# Designing a minibinder against a Helicobacter sensor histidine kinase

The target is a sensor histidine kinase from Helicobacter, possibly just one domain of it.

Target sequence: MVTYNFPHAISDKNENLALHSLLRERLGYFTPFFEQKCIQVQSEIESSHIVASAEKMSCVIDNLLSNAIKYNKKGGKICIVLKEGYLCISDSGCGMSMEESKKIFGRYVRCNDFQGGFGIGLTLVKRICDEYHIRIEVKTQVGQGSSFTLLWN

Starting minibinder: SLLEEVYEMLKEAFLEFRRKVNEFLERKKNGELSEEEVERKFESAEQSVEYFEFTIIVLLARLKEAGASEEFVEKVRKLKKKLKKLKKKIERNQ

Predicted starting complex, target first:
């Protein structure tokens, strides 16, 4: 066994990542899920780069898209805007209260009669954003959906 | 790794969900819940099952793309099997 493969934290490969290409790839992966729930997706994708791991940024995108699908209504809407230094993913789903939104990045959030586990991906999103100094903001209102905005540079 | 962290959080969340479902089913069996409460809780449990199913599908796809070890993939498949078992238990008790 080659021992030089074990320190992943040191071996994380950041690159000058073409985030627009990665985002298009992940949108393609999620297309069957959008269709299954009859979700309308509108996207405006401009060239955008970030020095980061493709694996970690894929995790961020996947978790935000997953939440936008999961907490959306059938026939709902997802809007995606990518520009240099800016990514916003919005949904027309159930949204959350301001109190719930304060907790989504630091602990699990409960959204129905069964407690536990909800919001796992947003905790990881926050940790990755902190690692790359990406500011993450949420705008949300019960019954009016959620909007997650990532800002860098 | 990041995917291992996702798995561990997902596993912990599933175990808590399963515990809560079992508590609900026991209270239902004991006549402790109104018909309205029972109907609402089954609907909520079904929504939560859909959440876990979707999350597991995405995690398995990410593992395939990352070339993850068969050992790790099998851990997630075992979690998928446990979820399927719980889903059937919920369905049988409706």
């Amino acid at each position: 066994m080659v021992t030089y493969n074990f320190p992943h934290a040191i071996s994380d490969k950041n690159e000058n990542l073409a985030l627009h290409s990665l985002l298009r790839e992940r949108l393609g992966y999620f297309t069957p899920f959008f269709e299954q729930k009859c979700i309308q997706v509108q996207s405006e994708i401009e060239s955008s780069h970030i020095v980061a791991s493709a694996e970690k940024m894929s995790c961020v995108i996947d978790n935000l898209l997953s939440n936008a699908i999961k907490y959306n209504k059938k026939g709902g809407k997802i809007c995606i805007v990518l520009k240099e230094g800016y990514l916003c993913i919005s949904d027309s789903g159930c949204g959350m209260s301001m109190e719930e939104s304060k907790k989504i990045f630091g602990r699990y959030v409960r959204c129905n009669d069964f407690q536990g586990g909800f919001g796992i991906g947003l905790t990881l999103v926050k940790r990755i954003c902190d690692e790359y100094h990406i500011r993450i903001e949420v705008k949300t209102q019960v019954g009016q959906g959620s909007s997650f905005t990532l800002l860098w540079n | 790794s990041l995917l291992e962290e996702v798995y561990e959080m997902l596993k912990e969340a599933f175990l808590e969900f399963r515990r809560k479902v079992n508590e609900f089913l026991e209270r239902k069996k004991n006549g402790e819940l109104s018909e309205e409460e029972v109907e609402r809780k089954f609907e909520s449990a079904e929504q939560s099952v859909e959440y876990f199913e979707f999350t597991i599908i995405v995690l398995l796809a990410r593992l395939k793309e990352a070339g993850a070890s068969e050992e790790f993939v099998e851990k997630v498949r075992k979690l998928k099997k446990k979820l399927k078992k719980l889903k059937k238990k919920i369905e049988r008790n409706q």

Every structure and binding outcome here comes from computation, and none has been measured.

## Around the target's F114 and I120

The first candidate changes the binder's E to Q at position 5, K to N at 41 and A to I at 45. E5 forms a salt bridge with target R127, while K41 and A45 lie against target F114. Predicted binding is reduced, and the binder cannot be placed reliably. Losing the charge pair or crowding F114 could each explain it.

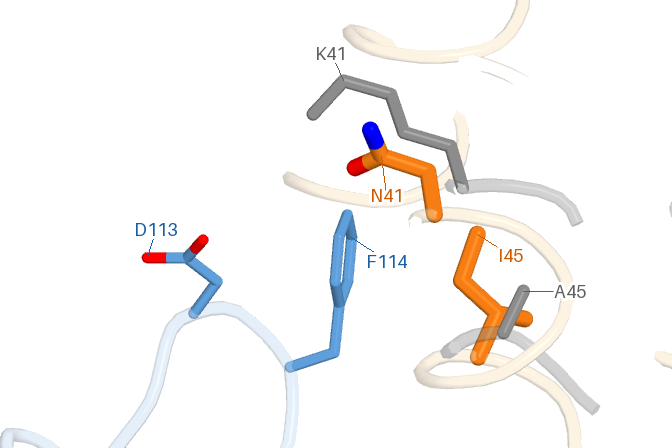
Binder positions 41 (K to N) and 45 (A to I) near target D113 and F114, with old side chains gray, new ones orange and target residues blue. In every panel, a dashed line is a polar contact in that particular model; a bond that most other predictions lack is treated as absent in the text.

Next come K to N at position 20 and S to D at 44. Both original residues touch target F114, and S44 also makes a backbone hydrogen bond with target N112. Predicted binding is essentially unchanged. Those contacts survive, although D44 puts a negative charge near target D113. The starting sequence remains the best design so far.

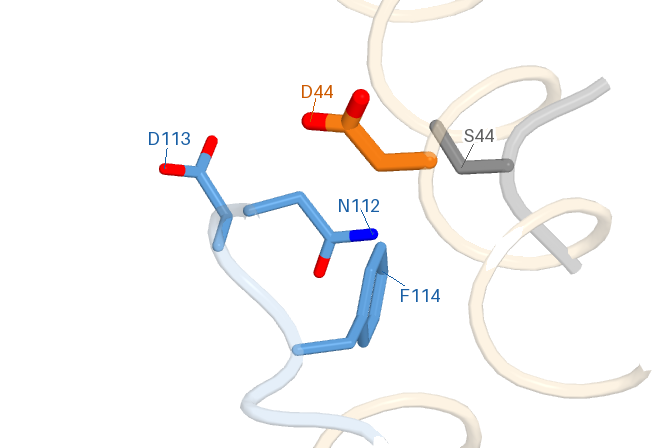
S to D at position 44, beside target N112, D113 and F114.

Another candidate pairs A to L at position 13 with R to W at 62. A13 rests on target I120, and R62 has a salt bridge to target D62 and a hydrogen bond to the target's E55 backbone. It is predicted to bind worse, with no dependable placement. Both replacements add bulk, and tryptophan cannot supply the positive charge.

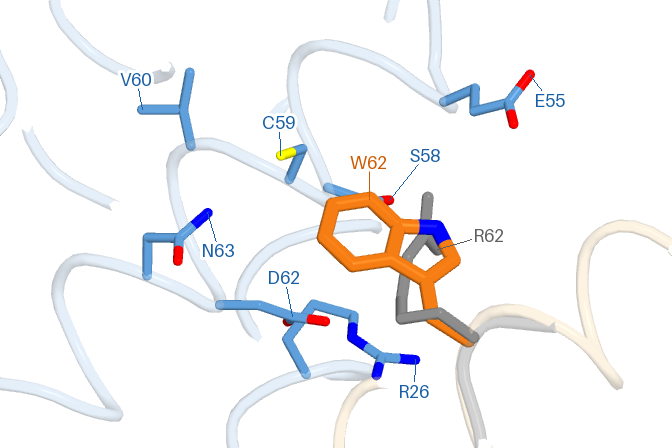
R to W at position 62, overlaid on the earlier pose near target R26, E55 and D62.

Now take V to L at position 6 and S to K at 44, where V6 touches target L124 and S44 meets target N112 and F114. Predicted binding is greatly improved. The binder shifts: L6 reaches target I120, K44 lies against F114, and binder F52, V58 and A61 gain contacts with target G117, F33 and Y29, respectively. The longer side chains may favor this new seating, though their contributions cannot be separated. Both carry forward.

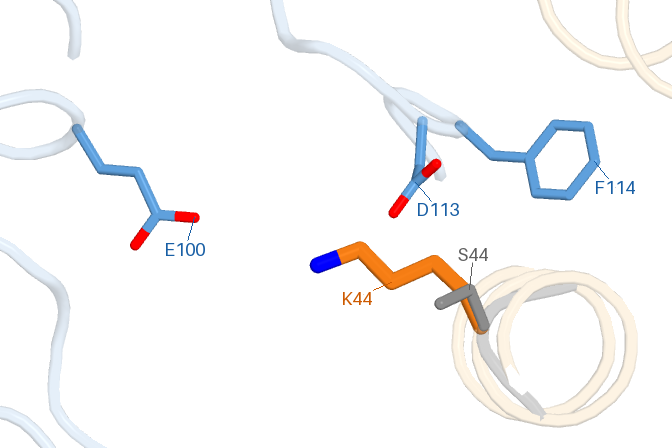
S to K at position 44 near target D113 and F114, with the old binder overlaid on the new pose.

## The target's glycine-rich loop and F33

This candidate has F to Y at position 52, which lies over target G116 and G117, and K to E at 84, which has no steady target contact. Predicted binding stays about the same. Y52 adds a hydrogen bond to the G117 backbone without evident benefit, and E84 stays clear of the target. Neither is kept for now.

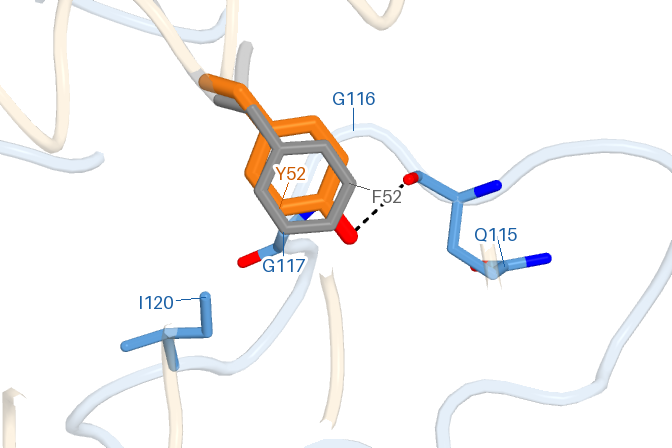
F to Y at position 52, beside target G116, G117 and I120.

F to Y at position 52 returns with L to W at 10 and I to V at 57. L10 contacts target I120, and I57 only grazes target F33. The combination is predicted to bind much worse. W10 still meets I120, but the binder moves, Y52 leaves the glycines, and hydrogen bonds to target K70 and Y29 disappear. Since Y52 was tolerated before, an oversized tryptophan is a plausible cause, though V57 cannot be excluded.

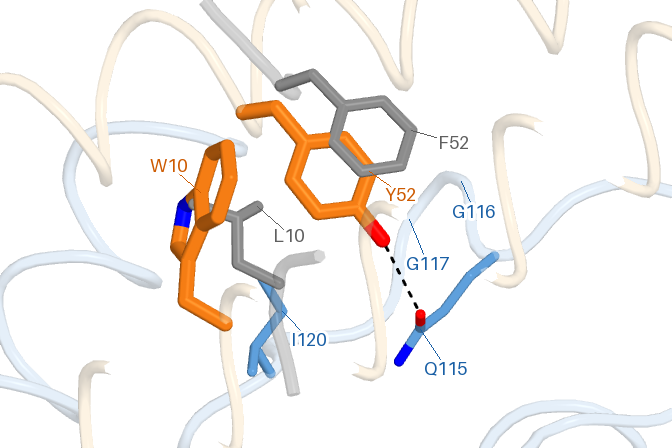
F to Y at position 52 and L to W at 10, near target G116, G117 and I120.

The next pairing is F to Y at position 52, over the target's glycines, with I to K at 57, at the edge of target F33. It is predicted to stabilize the complex, and both mutations enter the best design so far. Y52 bonds to the G117 backbone, while K57 lies along F33 and hydrogen bonds to target Q36. Y52 brought no clear gain earlier, which points toward K57 or the pairing. Lysine probably suits this spot because its hydrocarbon stem can cover a ring while its tip reaches a polar partner.

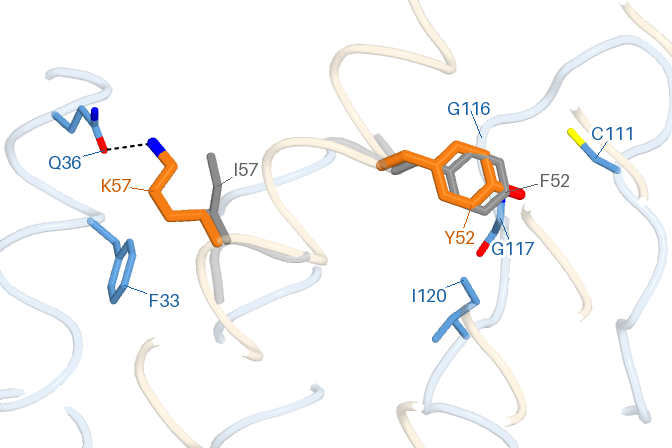
F to Y at position 52 and I to K at 57, with target F33, Q36, G116 and G117.

## The target's polar patch and K70

Here the mutations are K to D at position 57 and E to Y at 65. K57 engages target F33 and Q36, while E65 pairs with target R26 and touches Y29, close to the like-charged E25. Predicted binding is reduced. The short D57 hardly reaches F33 and loses Q36, and Y65 trades the salt bridge for a hydrogen bond to E25. Either loss could matter.

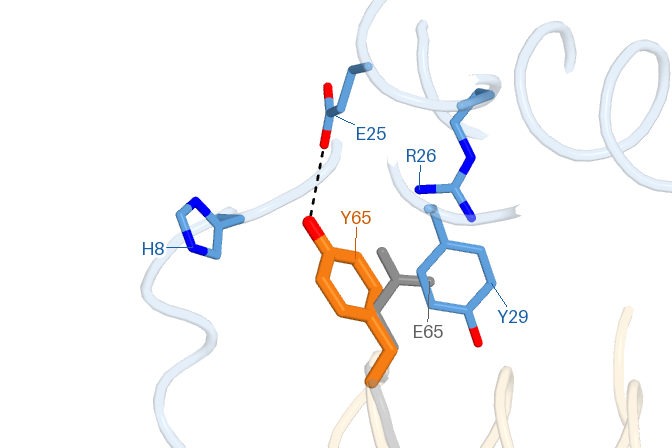
E to Y at position 65, among target E25, R26 and Y29.

Consider L to A at position 6 together with R to H at 62. L6 contacts target N63 and L124 in this model, and binder R62 bonds to target Y29, D62 and N63. This candidate is predicted to bind far worse, and its position on the target is uncertain. Alanine probably leaves a gap, while histidine lacks arginine's reach and dependable charge.

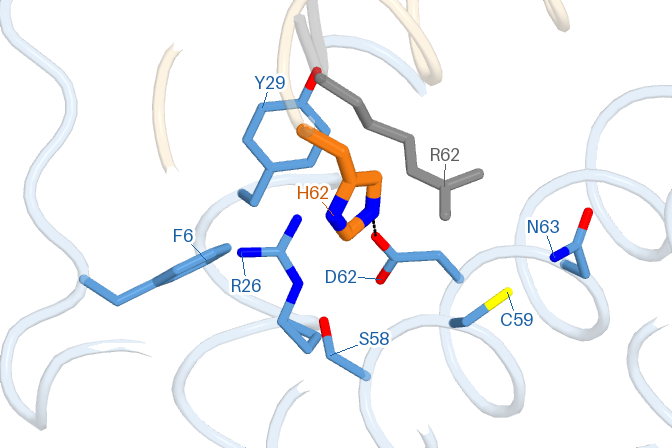
R to H at position 62, near target Y29, D62 and N63.

The following candidate combines L to M at position 10, K to M at 41 and Y to F at 51. On the target, L10 touches I120, K41 touches F114, and Y51 touches K70, Y71 and G116. Predicted binding is sharply reduced. Both methionines keep the old partners, F51 loses G116, and binder R62 loses its bond to N63. These modest differences do not readily explain so large a drop.

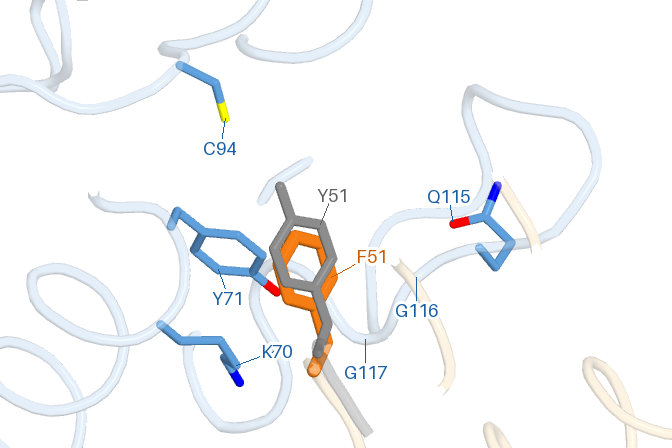
Y to F at position 51, beside target K70, Y71 and G116.

## The start of the binder's first helix

Next are E to A at position 4, M to E at 9 and K to E at 84. Only M9 has steady target contacts, with T123 and L124. The candidate is predicted to bind better, and all three mutations carry forward. E9 lies against target I120 and hydrogen bonds to the G121 backbone, while binder Y52 and T55 also gain contact with I120. A carboxylate can accept a bond from an exposed backbone NH, which may explain the gain, but E9 is not tested alone.

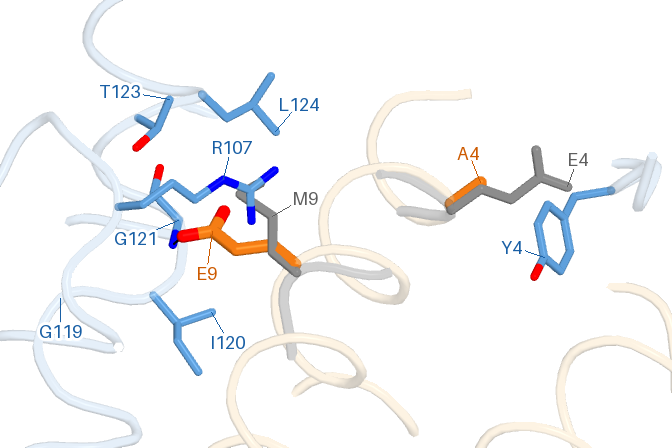
M to E at position 9 and E to A at 4, with target residues including I120, G121, T123 and L124.

Then come L to V at position 2 and A to M at 66. L2 nestles among target E55, K56, C59 and L124, whereas A66 has no steady partner. The pair is predicted to destabilize the complex. V2 loses K56 and L124, M66 merely brushes target F6, and binder L6 and T55 lose I120. Valine may be too short for its pocket.

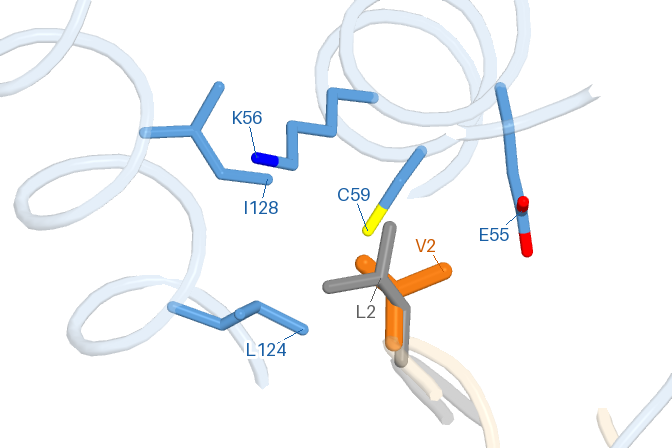
L to V at position 2, among target E55, K56, C59 and L124.

Another candidate changes L to Y at position 2, in that same pocket, and K to D at 44, which lies against target D113 and F114. Predicted binding is reduced. Y2 keeps leucine's partners and adds target I128, but binder L6 and Y52 lose I120, perhaps nudged away by the larger ring. D44 faces the like-charged D113, which may cost more as a replacement for lysine than it did for serine.

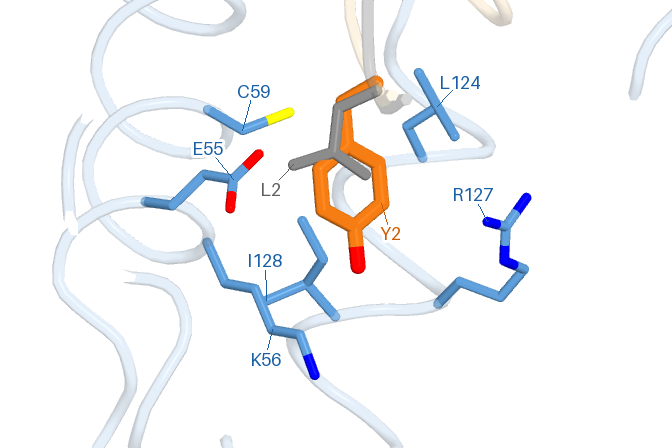
L to Y at position 2, with target E55, K56, C59, L124 and I128.

## Beside the target's F114, Y29 and I69

This candidate carries V to K at position 21, E to Y at 65 and A to L at 68. V21 touches target F114, E65 engages target R26 and Y29, and A68 sits in a binder loop without steady target contact. It is predicted to bind much worse, with no trustworthy arrangement of the complex. A new charge beside F114 and the missing R26 salt bridge are both plausible causes.

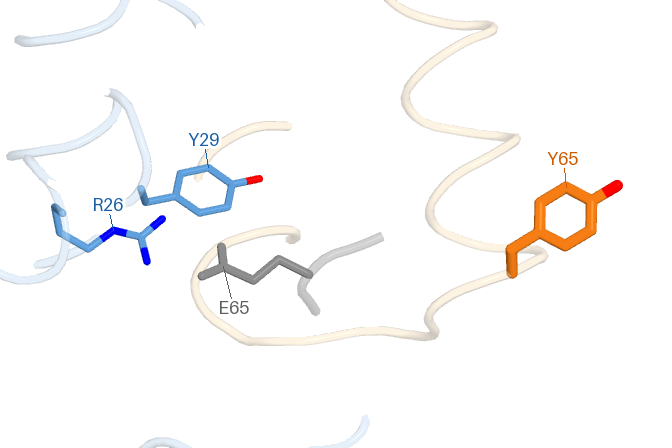
E to Y at position 65, overlaid on the earlier pose beside target R26 and Y29.

Now consider A to I at position 4, Y to K at 52 and F to V at 54. A4 makes no steady contact, Y52 covers target G116, G117 and I120, and F54 rests on target S66, I69 and K70. Predicted binding is greatly reduced, and the binder again has no reliable placement. Removing both rings probably strips away much of the central contact surface.

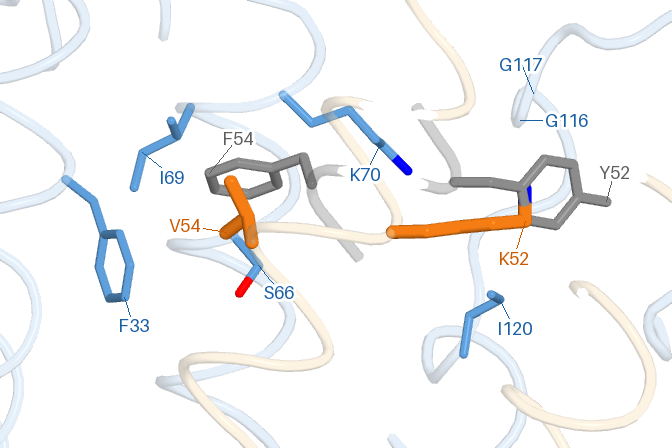
F to V at position 54 and Y to K at 52, near target S66, I69, K70, G116, G117 and I120.

## The interface as a whole

The best design overall is the candidate that introduced A4, E9 and E84, and it also carries L6, K44, Y52 and K57. It is predicted to bind far better than the start, with a confidently modelled interface.

Final sequence: SLLAELYEELKEAFLEFRRKVNEFLERKKNGELSEEEVERKFEKAEQSVEYYEFTIKVLLARLKEAGASEEFVEKVRKLKKKLEKLKKKIERNQ

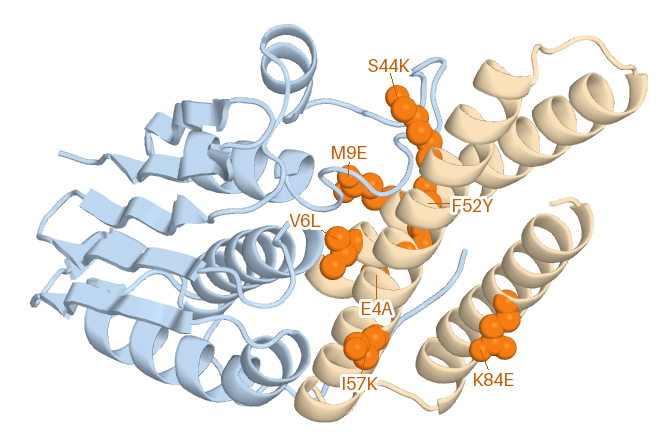
The final complex, with the target pale blue, the binder pale orange and side chains that differ from the start shown as orange spheres.

Most mutations were tested in groups, so single-position preferences are inferences. The predictions favor leucines at binder positions 2, 6 and 10, against the target's C59, L124 and I120, with E9 bonding to the G121 backbone. Target F114 is surrounded by binder F17, V21, F24, a small A45 and lysine stems, including K44 beside target D113. Aromatic rings at binder positions 51, 52 and 54 cover the glycine-rich loop and the surface around target K70.

The predictions also favor long, charged side chains matched to their partners: binder K57 with target F33 and Q36, R62 with D62, E65 with R26, and E5 with R127. They argue against breaking those pairs, shrinking the leucines or central rings, and forcing large aromatics into positions 2 or 10.